# A helical minibinder against an SCP2 domain-containing protein

A leucine on a short target helix stood at the centre of the binding site, touched by two helices of the starting minibinder. The target was an SCP2 domain-containing protein from Methylobacteriaceae. All structures and binding effects described here were predicted by computation, and none was measured.

Target sequence: MSPGETRPEPSEADILERLLDVPELSRAAMRETPMRRFVDVECLVGTFRAGVHLSIRSGEVVAAEPGPILMRSWRFAYRATPEAWQEHWRSVPRAGFHDLLAMTKRRVATLEGDLHPFLANLQFFKDLLALPRAERPGGAA

Starting binder sequence: SYNDIIRYLKDFVASFDDDDDDENRRLLEELMKKVSEGRKKGISPAELFDEALKIIERFLQSR

This is the structural model for those sequences.
């Protein structure tokens, strides 16, 4: 137990909002360092209570939609606690929170579904889901 | 290539950043044995990679 720790708790809504920014963050990263990837997959990323459906076509995130949507299929889901996402997105995350697989070992994240597209494109997803780590000014007023 | 698969598997296991669980060490040993045996049998790198990923998937789903 860590007595005396008083950091603000991340809200689930804030985590999901940051995941909804992934298409724009991915486009910005592609403009700076263009590369082609042959990744075509529907996946769900989020917390254990809610998530964002990401549609990926040829390595481009073409849609991000709040979910889960009952009739929307996905190949795999990666879920983590809001606290784990917040730590993952710090500029220098603590050990055990810096890597998607390390977070599953700590039992603060889970993988579900058909894991082949995730595993076959592992570095792509590690890079993609780390994109919110780059600080961005707040959105609209 | 076979060397690309070996590098992937070592990096995958290292991603857990955890030295206090022999499961990860045993998984790497199993994966390396699978690659070595498949290479001797002439299994293509693509097919061998898919087989290795199935082992990994089972490992992740059993935890």
């Amino acid at each position: 137990m860590s007595p005396g720790e008083t950091r603000p708790e991340p809200s689930e809504a804030d985590i999901l909002e940051r995941l909804l920014d992934v298409p724009e963050l991915s486009r910005a990263a592609m403009r700076e360092t263009p590369m082609r990837r042959f990744v075509d997959v529907e996946c769900l990323v989020g917390t254990f209570r809610a998530g964002v459906h990401l549609s990926i076509r040829s390595g481009e995130v073409v849609a991000a939609e709040p979910g889960p949507i009952l009739m929307r299929s996905w190949r795999f889901a990666y879920r983590a606690t809001p606290e784990a996402w917040q730590e993952h997105w710090r500029s220098v995350p603590r050990a055990g929170f810096h890597d998607l697989l390390a977070m599953t070992k700590r039992r603060v994240a889970t993988l579900e579904g058909d894991l082949h597209p995730f595993l076959a494109n592992l570095q792509f997803f590690k890079d993609l889901l780390a994109l919110p780590r780059a600080e961005r000014p707040g959105g609209a007023a | 290539s076979y060397n690309d698969i070996i590098r992937y598997l070592k990096d995958f296991v290292a991603s857990f950043d955890d030295d206090d669980d022999d499961e990860n060490r045993r998984l790497l040993e199993e994966l390396m044995k699978k690659v070595s045996e498949g290479r001797k049998k002439g299994i293509s790198p693509a097919e061998l990679f898919d087989e290795a990923l199935k082992i990994i998937e089972r490992f992740l789903q059993s935890r």

That leucine was target L119, flanked by L115, H116 and A120, which all faced the binder's third helix. The binder's first helix reached target L101, L122 and K126, and an acidic binder loop met target K105. Residues numbered above 63 belong to the target, and all mutations were in the binder. Each design was built from the best one so far, the current lead, and compared with it.

## The central leucine and the edges of the site

The I56V design scored below the starting binder. In the third helix, I56 had rested against target L119, and valine still did so, while binder Y8 and F12 adjusted their contacts nearby. Valine is one carbon smaller and may have filled the space less completely.

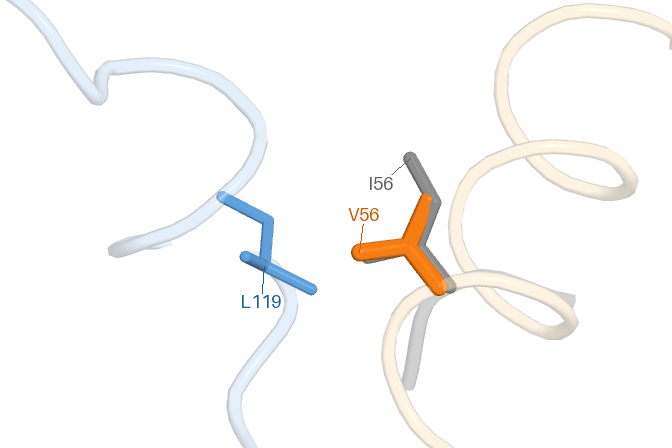
Binder mutation I56V beside target L119, with the old side chain gray, the new one orange and the target blue. Each close-up shows one of several predicted models, with close polar atoms joined by dashes; the text goes by what most predictions agree on, which may be fewer bonds.

S15W, in the first helix, scored far below the current lead. The serine had touched target L101 and hydrogen-bonded to K126. Tryptophan did neither and lay against target D99, and binder D17 lost contact with target H98. The large ring probably could not fit where the small hydroxyl had.

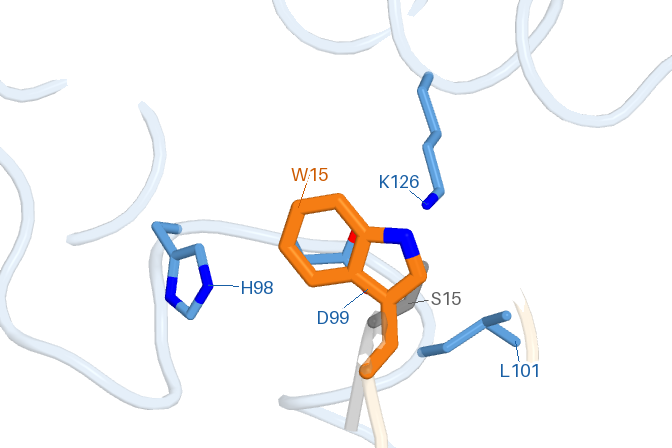
S15W with target H98, D99, L101 and K126.

With E57W, the design fell far below the current lead. The glutamate, in the third helix, had leaned on target L115 and hydrogen-bonded to its backbone, although it sat near the like charge of D114. The variant could not be placed reliably on the target, so crowding by the indole ring was only a plausible explanation.

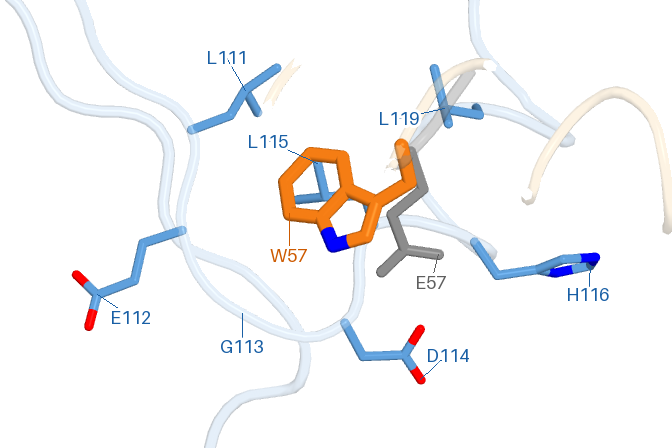
E57W laid onto the current lead's pose, near target D114, L115, H116 and L119.

I56R also scored far below the current lead. No dependable model of the complex emerged. Arginine put a long, charged side chain where isoleucine had met target L119, and burying a charge against leucine would be expected to be costly.

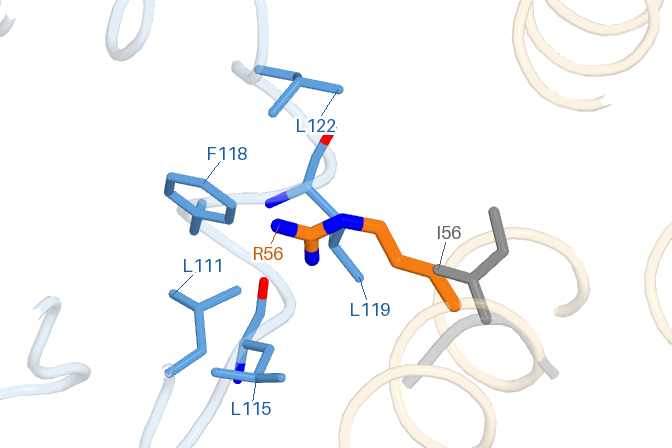
I56R laid onto the current lead's pose, among target L111, L115, F118, L119 and L122.

The E57L design scored below the current lead. Leucine touched target L115 and L119 and removed the like-charge pairing with D114, but gave up the hydrogen bond to the L115 backbone. The added nonpolar contact evidently did not compensate, though the contacts could not show whether the lost bond or leucine's branched bulk was responsible.

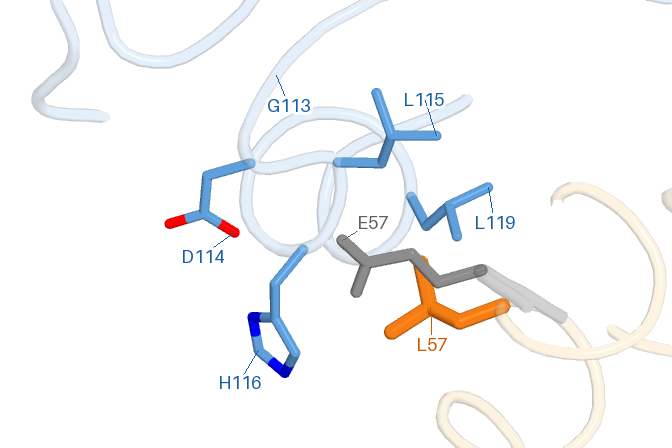
E57L beside target D114, L115, H116 and L119.

## The first and third helices

F12I scored above the starting binder and became the current lead. In the first helix, phenylalanine had pressed against target L101, whereas isoleucine only grazed L101, L119 and L122. Binder Y8 gave up its packing against target L122 but gained hydrogen bonds to the backbones of A120 and L122, and binder N24 gained one to target K105. The smaller side chain may have let its neighbours settle into better positions.

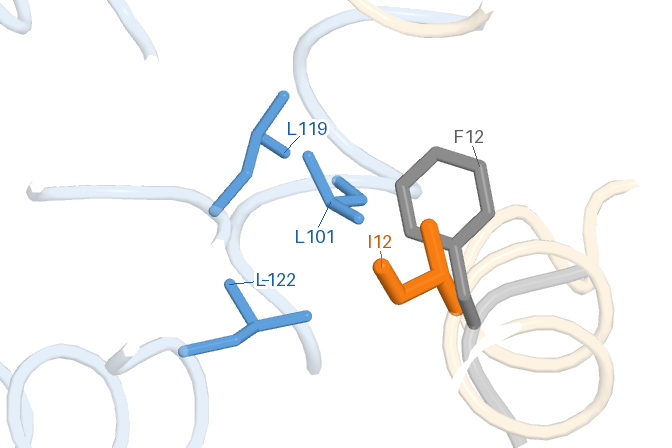
F12I facing target L101, L119 and L122.

A design combining S15R, L60K, Q61H and R63Q scored far below the current lead, and its position on the target was uncertain. In the lead, S15 had hydrogen-bonded to target K126, and L60 had nestled among L101, L115 and L119. Binder Q61 had bonded to the target G113 backbone, and R63 had lain against K105. Placing arginine near K126 or lysine among leucines could each have been harmful, but the effects could not be separated.

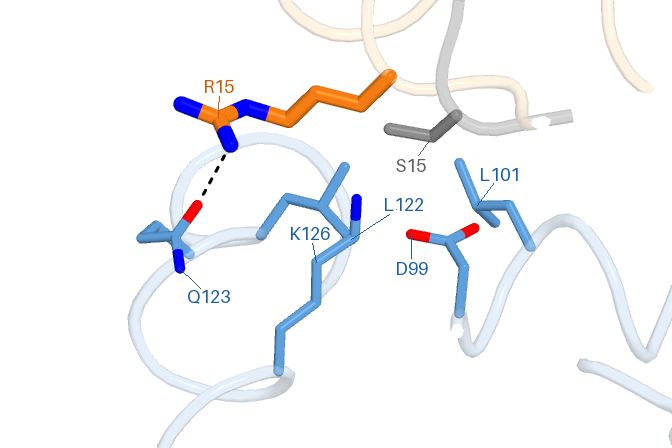
S15R near target D99, L101, L122, Q123 and K126.

I56F left the design far below the current lead. Despite its size, phenylalanine made only slight contact with target L119, and a new contact between binder I12 and target L122 did not make up for the change. Together with the valine and arginine results, this suggested that position 56 needed isoleucine's particular shape as well as its nonpolar character.

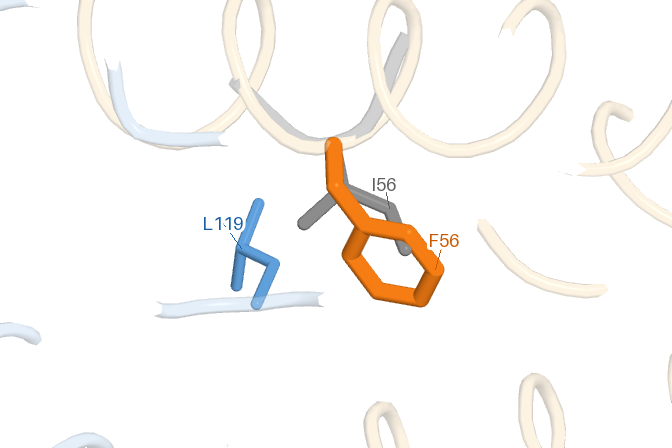
I56F beside target L119.

Together, Y8I, D21V, L53W and Q61H scored far below the current lead and yielded no trustworthy binding arrangement. Isoleucine lacked the hydroxyl with which Y8 could bond to the target backbone at L119, A120 and L122, and valine could not keep the salt bridge from D21 to target K105. Tryptophan added bulk where L53 had fitted against target H116, L119 and A120, while histidine replaced the glutamine bonded to G113. No single mutation could be blamed.

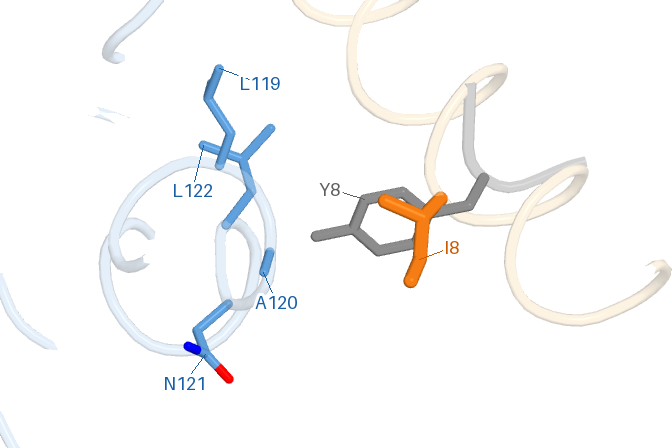
Y8I beside target L119, A120, N121 and L122.

D50R scored about level with the current lead. The aspartate, in the third helix, had hydrogen-bonded to target H116, which arginine merely brushed. Binder L53 also lost contact with H116, and E57 lost its bond to the target L115 backbone. Neither hydrogen bond appeared essential in this setting.

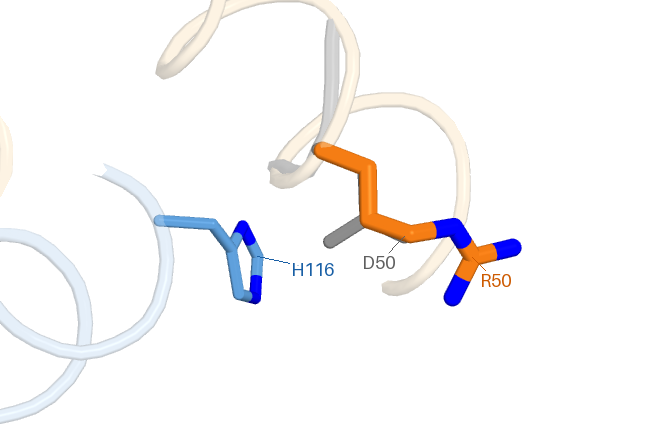
D50R next to target H116.

The design carrying I12V, S15Y, D21Y and F59D scored far below the current lead. Its complex was too uncertain to interpret. Binder I12 had lightly touched the target leucines and F59 had skimmed K105, while S15 and D21 had made polar contacts with K126 and K105, respectively. Tyrosine at position 15 recalled the bulky tryptophan tried there, but the accompanying mutations left its share of the loss unknown.

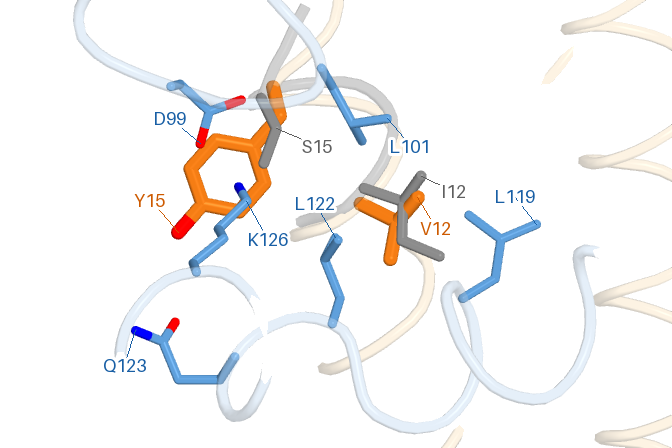
S15Y and I12V with target D99, L101, L119, L122 and K126.

## The K105 flank and the H116 face

R63L scored above the current lead and was carried forward alongside F12I. The binder's terminal arginine had lain against target K105, close to the positive charge of R107. Leucine kept the K105 contact and added T104, and binder L60 now reached target L111. Relief of charge repulsion and better nonpolar packing probably both helped, since the carbon stem of a lysine can support a leucine.

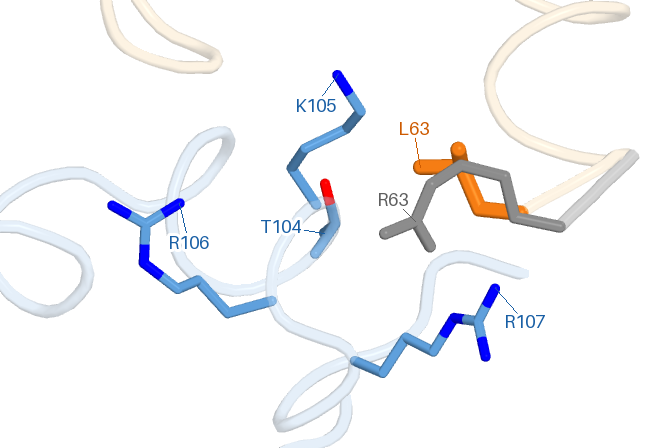
R63L beside target T104, K105, R106 and R107.

Combining D21L, L53Q, I56V and Q61E gave a design far below the current lead. Leucine at 21 lost the salt bridge to target K105, and glutamate at 61 lost a faint contact with G113 and L115. Q53 hydrogen-bonded to target H116 and still touched L119 and A120, and V56 remained against L119. However, binder Y8 lost its bonds to the target A120 and L122 backbones, as did E57 with L115. I56V had already been unfavorable alone and may have contributed to this broader loosening.

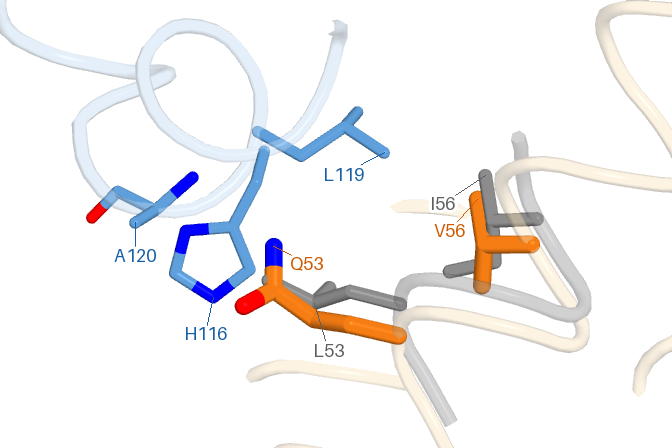
L53Q and I56V facing target H116, L119 and A120.

The set of I12N, D50I, L53A and L60M likewise scored far below the current lead, with no reliable placement on the target. Asparagine brought a polar group near the target leucines, and isoleucine removed the bond from D50 to H116. Alanine shortened a side chain that had covered target H116, L119 and A120, and methionine replaced a leucine lodged among L101, L111, L115 and L119. Weakened nonpolar packing was a reasonable inference, though no mutation was isolated.

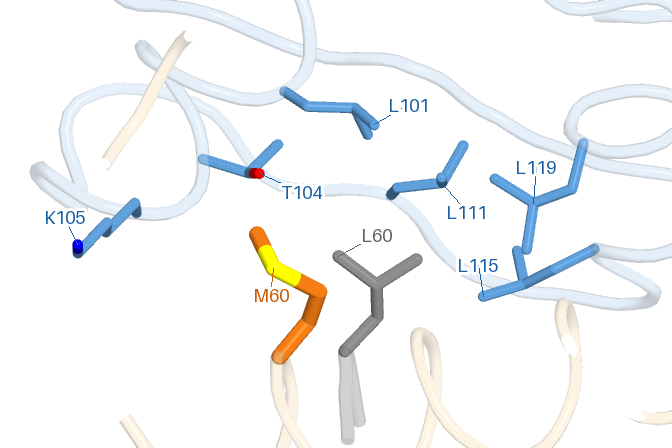
L60M among target L101, T104, K105, L111, L115 and L119.

E23D scored essentially the same as the current lead and was not adopted. In the second helix, E23 had formed a salt bridge with target K105, whereas the shorter aspartate made no consistent target contact. The bridge seemed dispensable, perhaps because binder D21 also paired with that lysine.

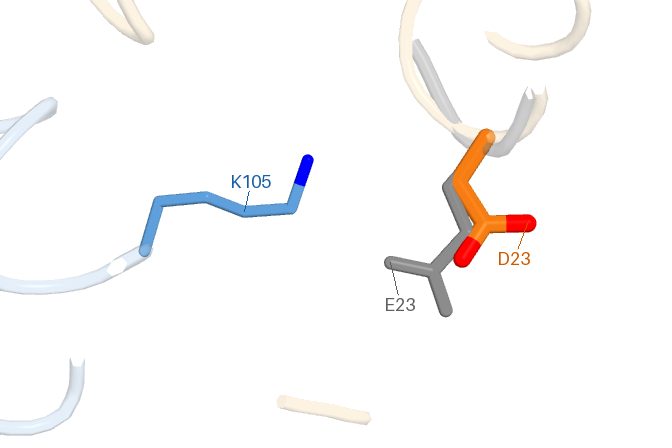
E23D near target K105.

D50Y scored neither clearly above nor below the current lead. Tyrosine lay against target H116 in place of the aspartate's hydrogen bond, and binder L53 lost its contact with that histidine. As with arginine, position 50 tolerated quite different chemistry without a gain.

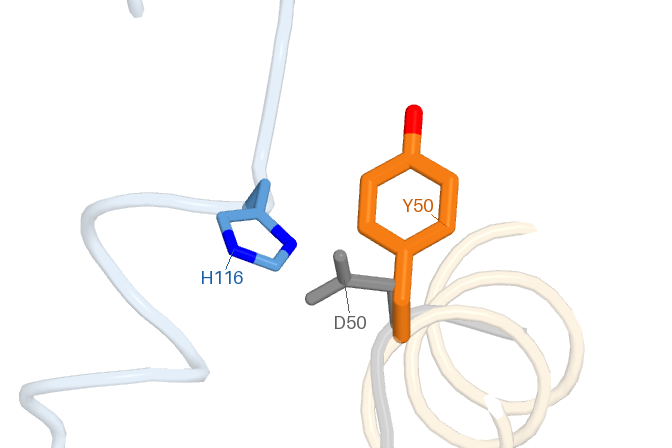
D50Y next to target H116.

A design with E23D, N24L, E57A and L60I scored above the current lead and replaced it. D23 again made no lasting target contact, L24 packed against target K105 where asparagine had hydrogen-bonded, and binder D18 gained a salt bridge to K105. A57 still touched target L115, shedding both the backbone hydrogen bond and the like charge near D114. I60 kept contact with target L111, L115 and L119 but not L101. Because E23D had been neutral alone, the gain probably involved the other mutations, whose individual roles remained unresolved.

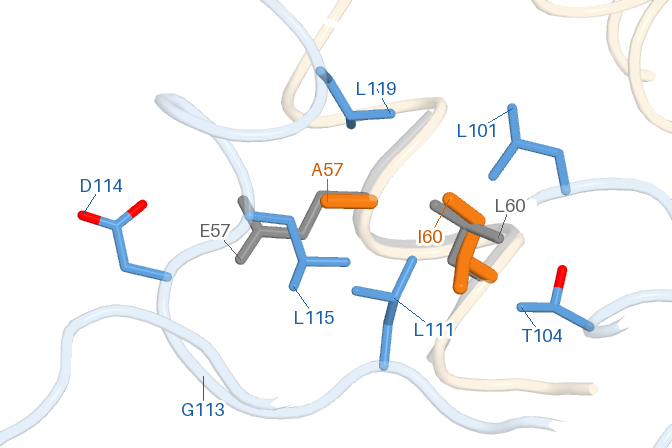
L60I and E57A with target L101, L111, D114, L115 and L119.

## The interface as a whole

The best design carried F12I, E23D, N24L, E57A, L60I and R63L. It scored far above the starting binder, and its interface was predicted with confidence.

Final binder sequence: SYNDIIRYLKDIVASFDDDDDDDLRRLLEELMKKVSEGRKKGISPAELFDEALKIIARFIQSL

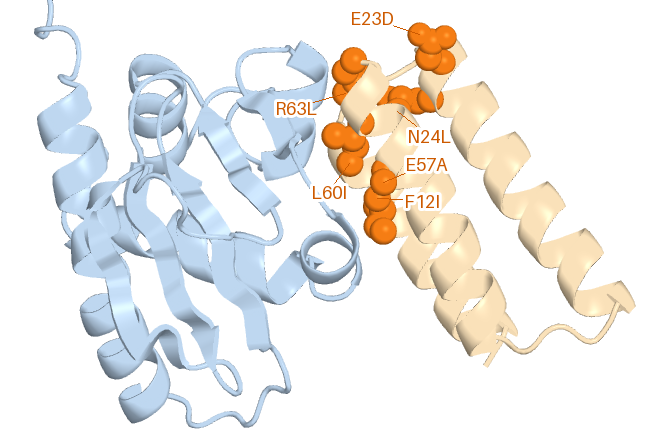
The final complex, with the target pale blue, the binder pale orange and side chains that differ from the start as orange spheres.

The predictions favored aliphatic side chains against the target's leucine patch. Binder L53, I56 and I60 covered L119 and its neighbours, and isoleucine at 56 outscored smaller, aromatic and charged replacements. Isoleucine was also preferred to phenylalanine at position 12. Binder Y8 and S15 supplied hydrogen bonds to the target backbone and K126, although Y8, like L53, was only changed in combination.

Around target K105, the best design paired acidic D18 and D21 with nonpolar L24 and L63, and leucine was favored over arginine near target R107. Position 50 and the salt bridge from position 23 mattered little. The predictions argued against large side chains at position 15 and against leucine or tryptophan at 57, where glutamate or, in combination, alanine was accommodated. They also argued against any of the replacements tried for I56.